# Mutating a minibinder against a DUF1905 domain-containing protein

The target is a DUF1905 domain-containing protein from Actinomycetes.

Target sequence: MKLRTELVSTGGNTAGFRIPDEAVEALGGGKRPKVAVTVSGFTYRSSIARMGDEYWLGMSQDRRRDAGIEPGQEYDLDIVLDDAVRTVDVPSDLADALAADTSAAATWKSWSYTKQNQVAVGLTGARKPETRAARLAKALAELRS

Starting binder: GLEELWDLLFEFMENPEKTEEFFEEYKRRLRELIEEAKRSGRYTRRYRRLARDFWRIIEEEFEAFLRQ

Predicted complex (target, then binder):
């Protein structure tokens, strides 16, 4: 989707693009679409959300600097839905076990992001090695059942 | 003020990593901004409306996160 709109200062180090209601509807990603945005040859990932009566697409100061743009001017945006599958950062001990077990890896891929993330966070949050090993064993037993 | 709310919102929206801790952290930071606005006399009707919208966004994204 192509759109020309102003980069508006929202105060301090913050700025964003106003996105018309019809443009958000045309994207087809719902009320808070996840998007890939290209402006002045710079591409970044973000989402659009409604604040007050308007939809907004933010752009951090570092990204504005890299794109060579500044608030107070209009820019041409190319906005597409970012349909990349969300993935969990798999802890190395679990990743090694999944690499060694094709069936468990297939089961892991079939689990929701939330279920995968609960396991991953449970492993990284364990303070004692024996607690982590027990949680890993429990997760692997479920993956192999 | 309002600029801190906008900054926090855009930070939330641009962050690719959504974990349970991420949602709890942003709820905590939003509560802190609201309390500071109350203490500084900047908790206007406009501030309250935008903070409520942001809180709703966090909760709705968290619910969608849990469903995946």
């Amino acid at each position: 989707m192509k759109l020309r709109t102003e980069l508006v200062s929202t105060g301090g180090n913050t700025a964003g693009f106003r996105i018309p209601d019809e443009a958000v509807e045309a994207l087809g990603g719902g009320k808070r679409p996840k998007v890939a945005v290209t402006v002045s040859g710079f591409t970044y990932r973000s989402s659009i959300a409604r604040m007050g009566d308007e939809y907004w697409l933010g752009m951090s100061q570092d990204r504005r600097r890299d794109a060579g743009i500044e608030p107070g001017q209009e820019y041409d945006l190319d906005i597409v839905l970012d349909d990349a599958v969300r993935t969990v950062d798999v802890p190395s001990d679990l990743a090694d076990a999944l690499a060694a077990d094709t069936s468990a890896a297939a089961t892991w891929k079939s689990w929701s992001y939330t279920k995968q993330n609960q396991v991953a966070v449970g492993l990284t949050g364990a303070r004692k090695p024996e607690t982590r090993a027990a949680r890993l064993a429990k997760a692997l037993a479920e993956l192999r059942s | 003020g309002l600029e801190e709310l906008w900054d926090l919102l855009f930070e939330f929206m641009e962050n690719p990593e959504k974990t349970e801790e991420f949602f709890e952290e942003y709820k905590r930071r939003l509560r802190e901004l609201i309390e500071e606005a109350k203490r500084s006399g900047r908790y206007t009707r406009r501030y309250r409306r935008l903070a409520r919208d942001f809180w709703r966004i966090i909760e709705e994204e968290f619910e969608a996160f849990l469903r995946q």

Nothing here is measured in a lab: every structure and every outcome is a computed prediction.

## Trial 1: K18G and L50Q

Under K18G and L50Q, the predicted interface is about as strong as the starting design's, so neither is kept. Loop residue K18 only grazes target R86 and Y113, and glycine only grazes target N117. In the binder's third helix, Q50 rests against target M51 as leucine does, which suggests that glutamine's carbon chain can supply this contact.

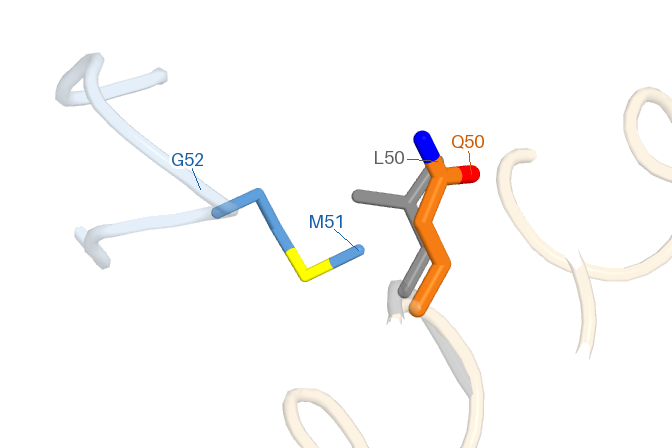
L50Q beside target M51 and G52, with the old side chain gray, the new one orange and target residues blue. In every panel, a dashed line is a polar contact in that particular model; only those that persist from model to model count as bonds in the text.

## Trial 2: L9Q

If we introduce L9Q, we can expect looser binding, and the mutation is dropped. L9, in the binder's first helix, lies against target M51. With glutamine there, the binder cannot be placed reliably. Position 9 seems to need a hydrophobic partner for that methionine more than position 50 does.

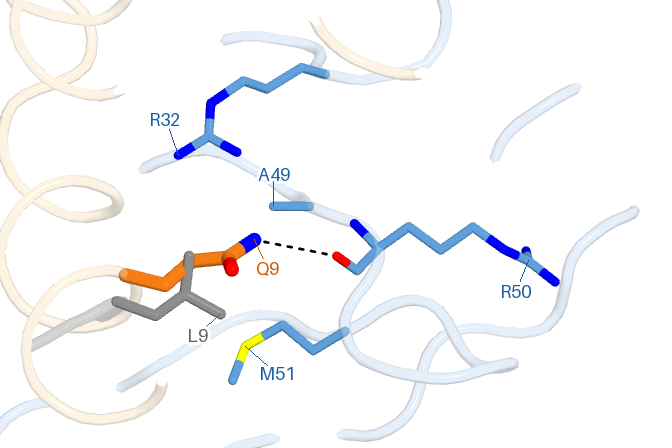
L9Q with target R32, A49, R50 and M51.

## Trial 3: L66I

Our model suggests that L66I hardly affects recognition of the target, so leucine stays. Near the end of the third helix, L66 brushes target T114, while isoleucine makes no lasting contact. Binder E14 gains a hydrogen bond to target S60, without evident benefit.

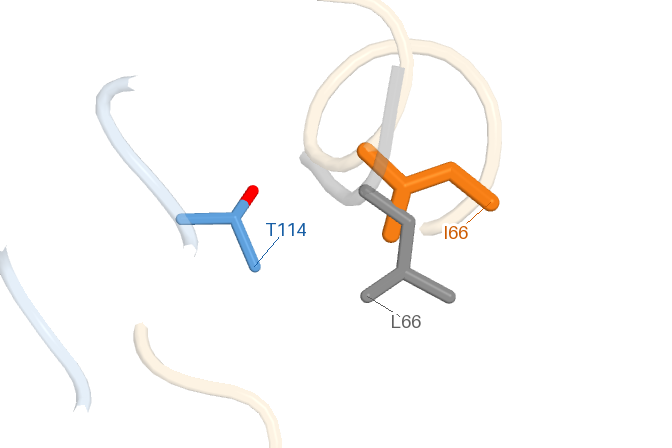
L66I with target T114.

## Trial 4: L9D

Under L9D, the interface is predicted to weaken, and leucine is retained. Aspartate puts a short, charged side chain where L9 meets target M51, and no dependable binding pose emerges. Both polar replacements fare worse, supporting the inference that this site prefers a nonpolar residue.

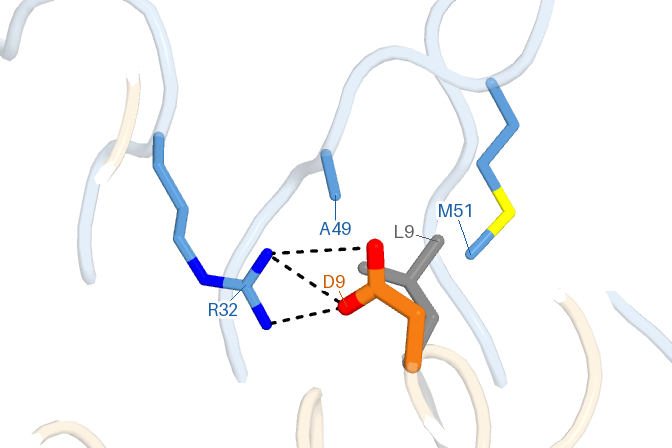
L9D with target R32, A49 and M51.

## Trial 5: D7E and M13P

With D7E and M13P, we see looser predicted binding and keep neither. Beforehand, binder D7 touches target T14, while binder M13 forms backbone hydrogen bonds with target S47 and leans on target I48 and A49. The variant's placement is uncertain. Proline lacks an amide hydrogen and may distort the first helix, but its effect cannot be separated from that of D7E.

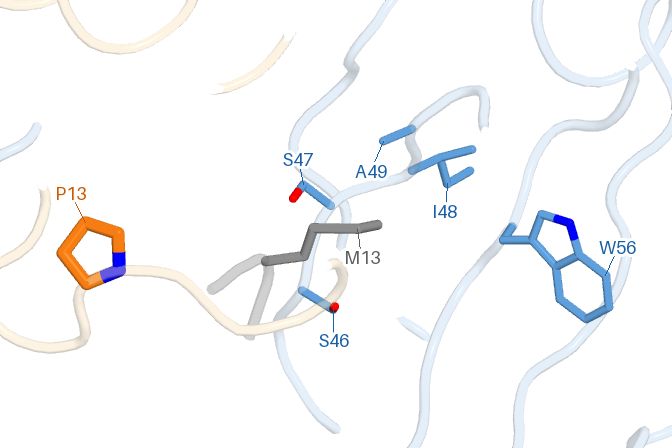
M13P laid onto the earlier design's pose, with target S46, S47, I48, A49 and W56.

## Trial 6: M13R and E21Q

Our model suggests that M13R and E21Q together greatly hinder recognition, so both are discarded. E21, in the second helix, has no stable target contact to lose. A long, charged arginine might fit poorly where M13 meets target I48 and A49, but the variant yields no trustworthy pose, and either mutation could contribute.

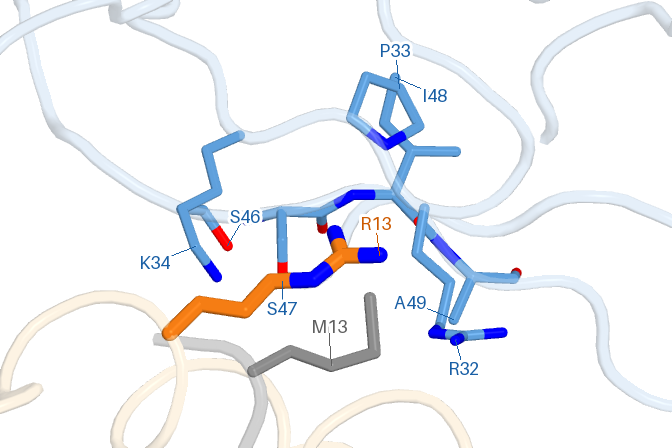
M13R laid onto the earlier design's pose, with target R32, K34, S47, I48 and A49.

## Trial 7: Q68L

Under Q68L, the modelled interface becomes neither clearly stronger nor weaker, and glutamine stays. Leucine at the binder's C-terminus gives up a hydrogen bond to target R86 but still bonds to target S112 through the backbone. The glutamine side chain therefore appears dispensable.

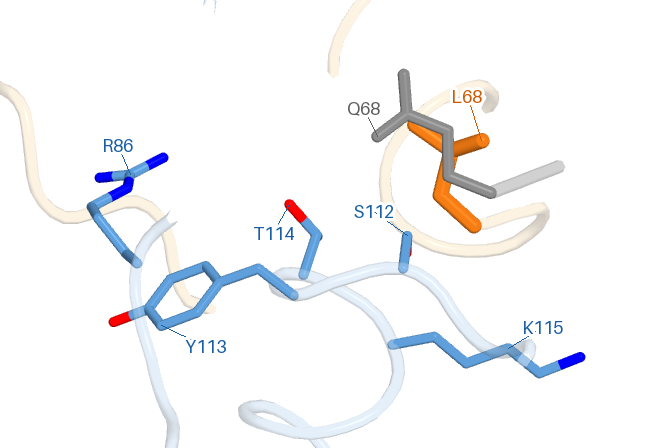
Q68L with target R86, S112, Y113, T114 and K115.

## Trial 8: E60W

If we introduce E60W, predicted binding holds roughly steady, leaving the start as the best design so far. Tryptophan preserves the third helix's packing against target R32 but cannot form glutamate's salt bridge. Binder E61 also loses its packing and salt bridge with that arginine, while binder E14 gains a hydrogen bond to target S60. The broad aromatic ring may offset the lost charge pairing.

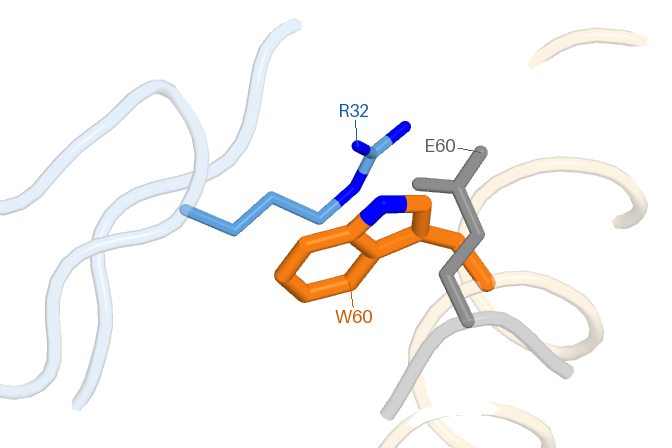
E60W with target R32.

## Trial 9: D7K

Our model suggests that D7K greatly enhances recognition, and this becomes the best design so far. In the first helix, aspartate sits against target T14, whereas lysine only skims it. Elsewhere, binder E60 gains a salt bridge with target K31, and binder R56 no longer lies near the like charge of target R32. Better electrostatics may help, though the contacts at position 7 do not explain so large a gain.

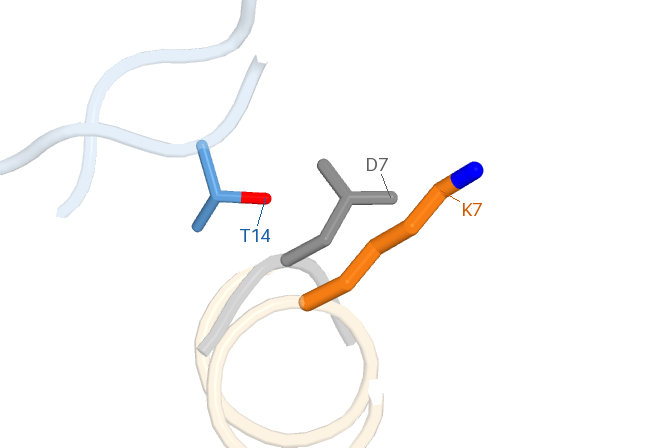
D7K with target T14.

## Trial 10: M13T and E17D

Under M13T and E17D, the predicted interface roughly matches that of the D7K design, so neither is adopted. Threonine loses methionine's packing against target S47 and A49, but keeps the backbone hydrogen bonds with S47 and adds one to target S46. Loop position 17 makes no consistent contact either way, and binder F65 gains contacts with target Y113 and T114. Backbone pairing may be what matters most at position 13.

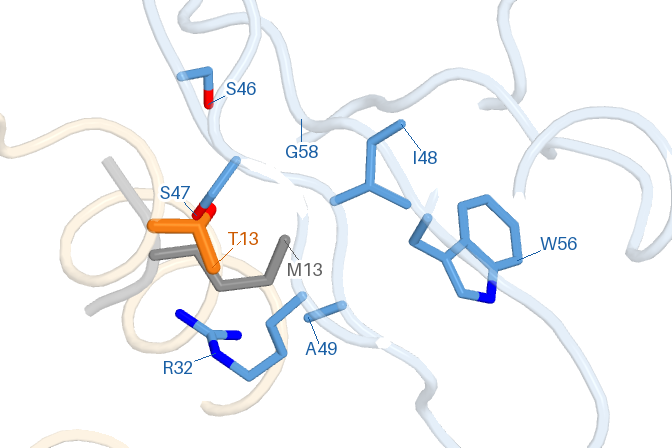
M13T with target R32, S46, S47, I48 and A49.

## Trial 11: F54W

If we introduce F54W, we can expect much looser binding, so phenylalanine stays. F54, in the third helix, is one of the hydrophobic binder residues around target M51. With tryptophan, the model finds no convincing arrangement of the complex. The larger ring may overcrowd this cluster.

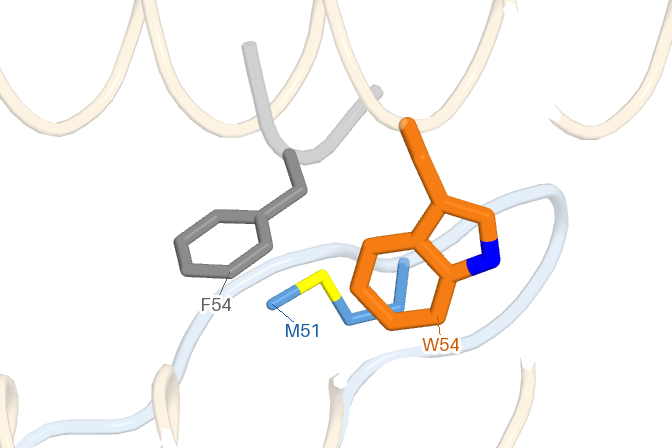
F54W with target M51.

## Trial 12: E14F and I57Y

Our model suggests that E14F with I57Y severely hinders recognition, and the pair is dropped. Binder E14 hydrogen-bonds to the backbone of target M59 and S60 and forms a salt bridge with target R63, while binder I57 touches target R32 and M51. Phenylalanine cannot reproduce those polar bonds, and tyrosine may be too bulky. With two mutations and an uncertain pose, the cause stays open.

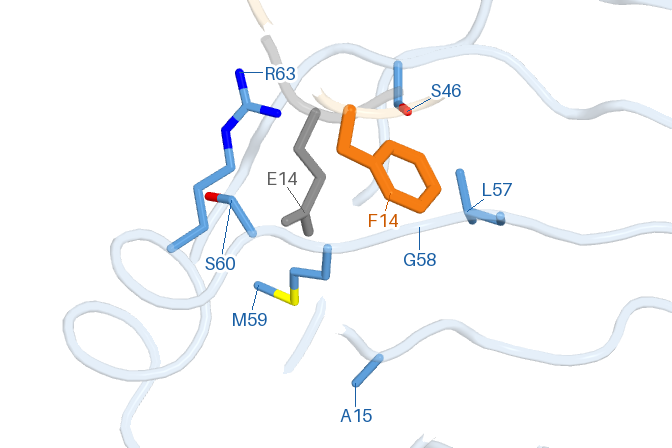
E14F with target A15, G58, M59, S60 and R63.

## Trial 13: P16L

Under P16L, the interface is predicted to become stronger, and the mutation joins D7K in the best design so far. Proline, in the loop after the first helix, has no persistent target contact, whereas leucine settles against target R45. Its longer reach probably adds packing along the nonpolar part of the arginine.

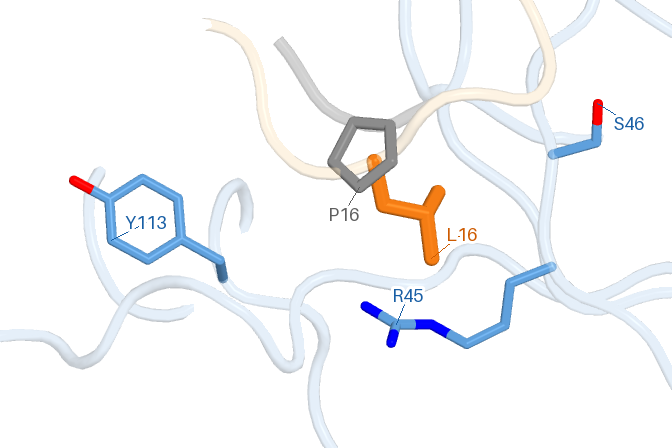
P16L with target R45, S46 and Y113.

## Trial 14: E61Y

With E61Y, we see much looser predicted binding, so glutamate is retained. Tyrosine still touches target R32 and adds packing and a hydrogen bond with target S47, but the salt bridge to R32 disappears. So does the one between binder E60 and target K31, and packing shifts elsewhere. The new contacts apparently fail to repay these losses.

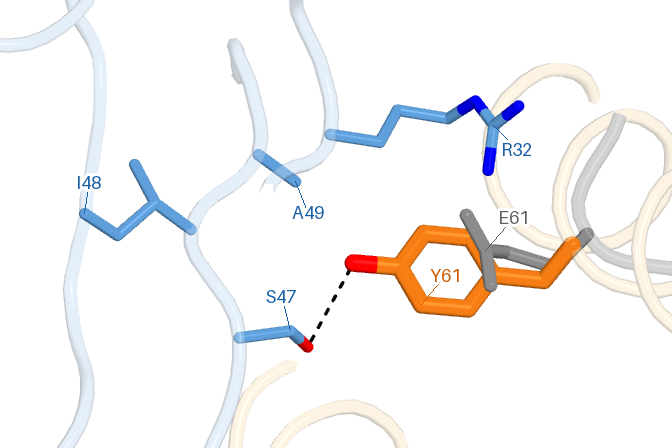
E61Y with target R32, S47, I48 and A49, the old binder laid onto the new pose.

## Trial 15: F22E and E60L

Our model suggests that F22E and E60L together enhance recognition, and both enter the best design so far. Position 22, in the second helix, has no regular target contact before or after. L60 gives up salt bridges with target K31 and R32 but still lies against R32. In the binder's loop, L16 now also reaches target K34 and S46, and E17 forms a salt bridge with target R45. These contacts may explain the gain, but neither mutation can be credited alone.

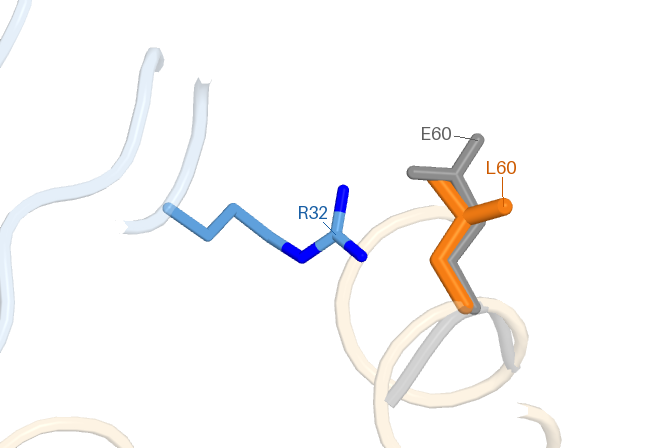
E60L with target R32, the old binder laid onto the new pose.

## Trial 16: M13S

Under M13S, the computed interface is about as strong as before, so methionine stays. Serine loses the packing against target I48 and A49, retains the backbone bonds with target S47, and adds hydrogen bonds to target R32 and S46. Other contacts come and go nearby. As with threonine, a small polar residue seems acceptable while the backbone pairing survives.

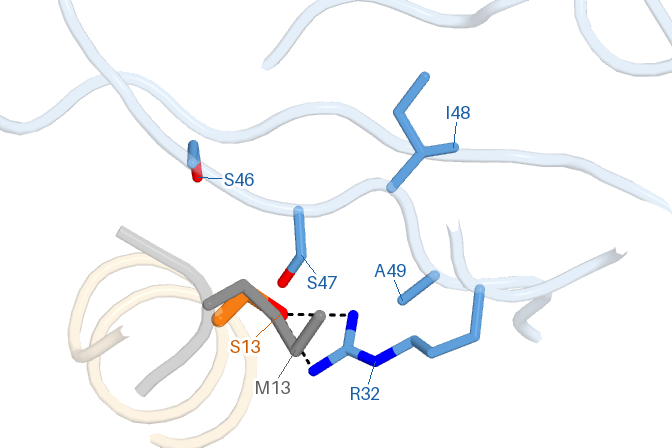
M13S with target R32, S46, S47, I48 and A49.

## Trial 17: F10R and F65L

If we introduce F10R and F65L, we can expect far looser binding, and neither is kept. Binder F10 spreads across target T10, T14, A15, G16, W56 and G58, whereas arginine shifts to target G58, M59 and S60. L65 loses phenylalanine's contact with target Q118, and binder R49 loses its salt bridge with target D53. Removing the ring at position 10 is a plausible cause, though it is not tested alone.

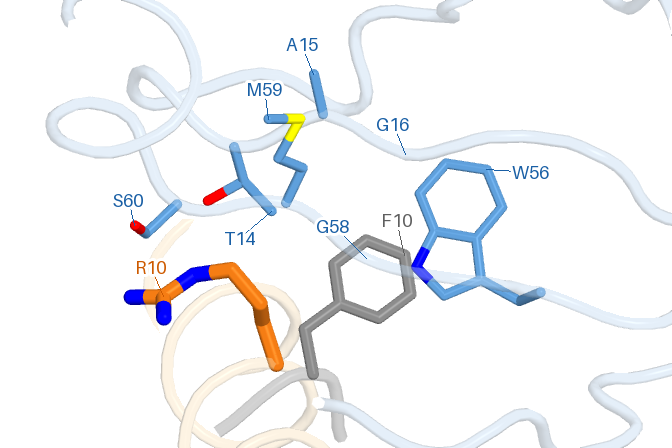
F10R with target T14, A15, G16, W56, G58, M59 and S60.

## The best design overall

The best design carries D7K, P16L, F22E and E60L, and its predicted interface ranks far above that of the start.

Final binder: GLEELWKLLFEFMENLEKTEEEFEEYKRRLRELIEEAKRSGRYTRRYRRLARDFWRIIELEFEAFLRQ

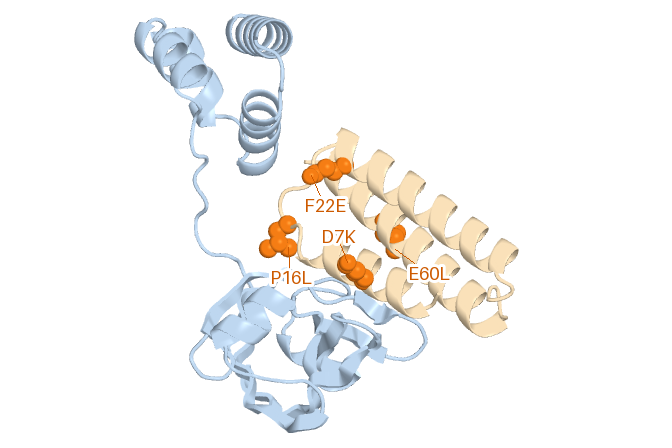
The whole final complex, with the target pale blue, the binder pale orange and side chains that differ from the start as orange spheres.

## What this target wants from a binder

The predictions favor hydrophobic cover for the target's strands. Binder W6 and F10 lay aromatic rings against target T10 and W56, while binder W6, L9, L50 and F54 gather around target M51. Binder position 13 pairs with the backbone of target S47 and accepts methionine, serine or threonine.

Around this center, the favored design has glutamate at 14 for target M59, S60 and R63, glutamate at 61 for target R32, and arginine at 49 for target D53. Lysine is strongly preferred to aspartate at binder position 7, and leucine at 16 extends the interface to target R45. F22E and E60L are favored as a pair.

The predictions argue against polar residues at binder position 9, tryptophan at 54 and tyrosine at 61. On the less certain evidence of paired mutations, they also discourage proline or arginine at 13, removing the ring at 10 and removing the carboxylate at 14.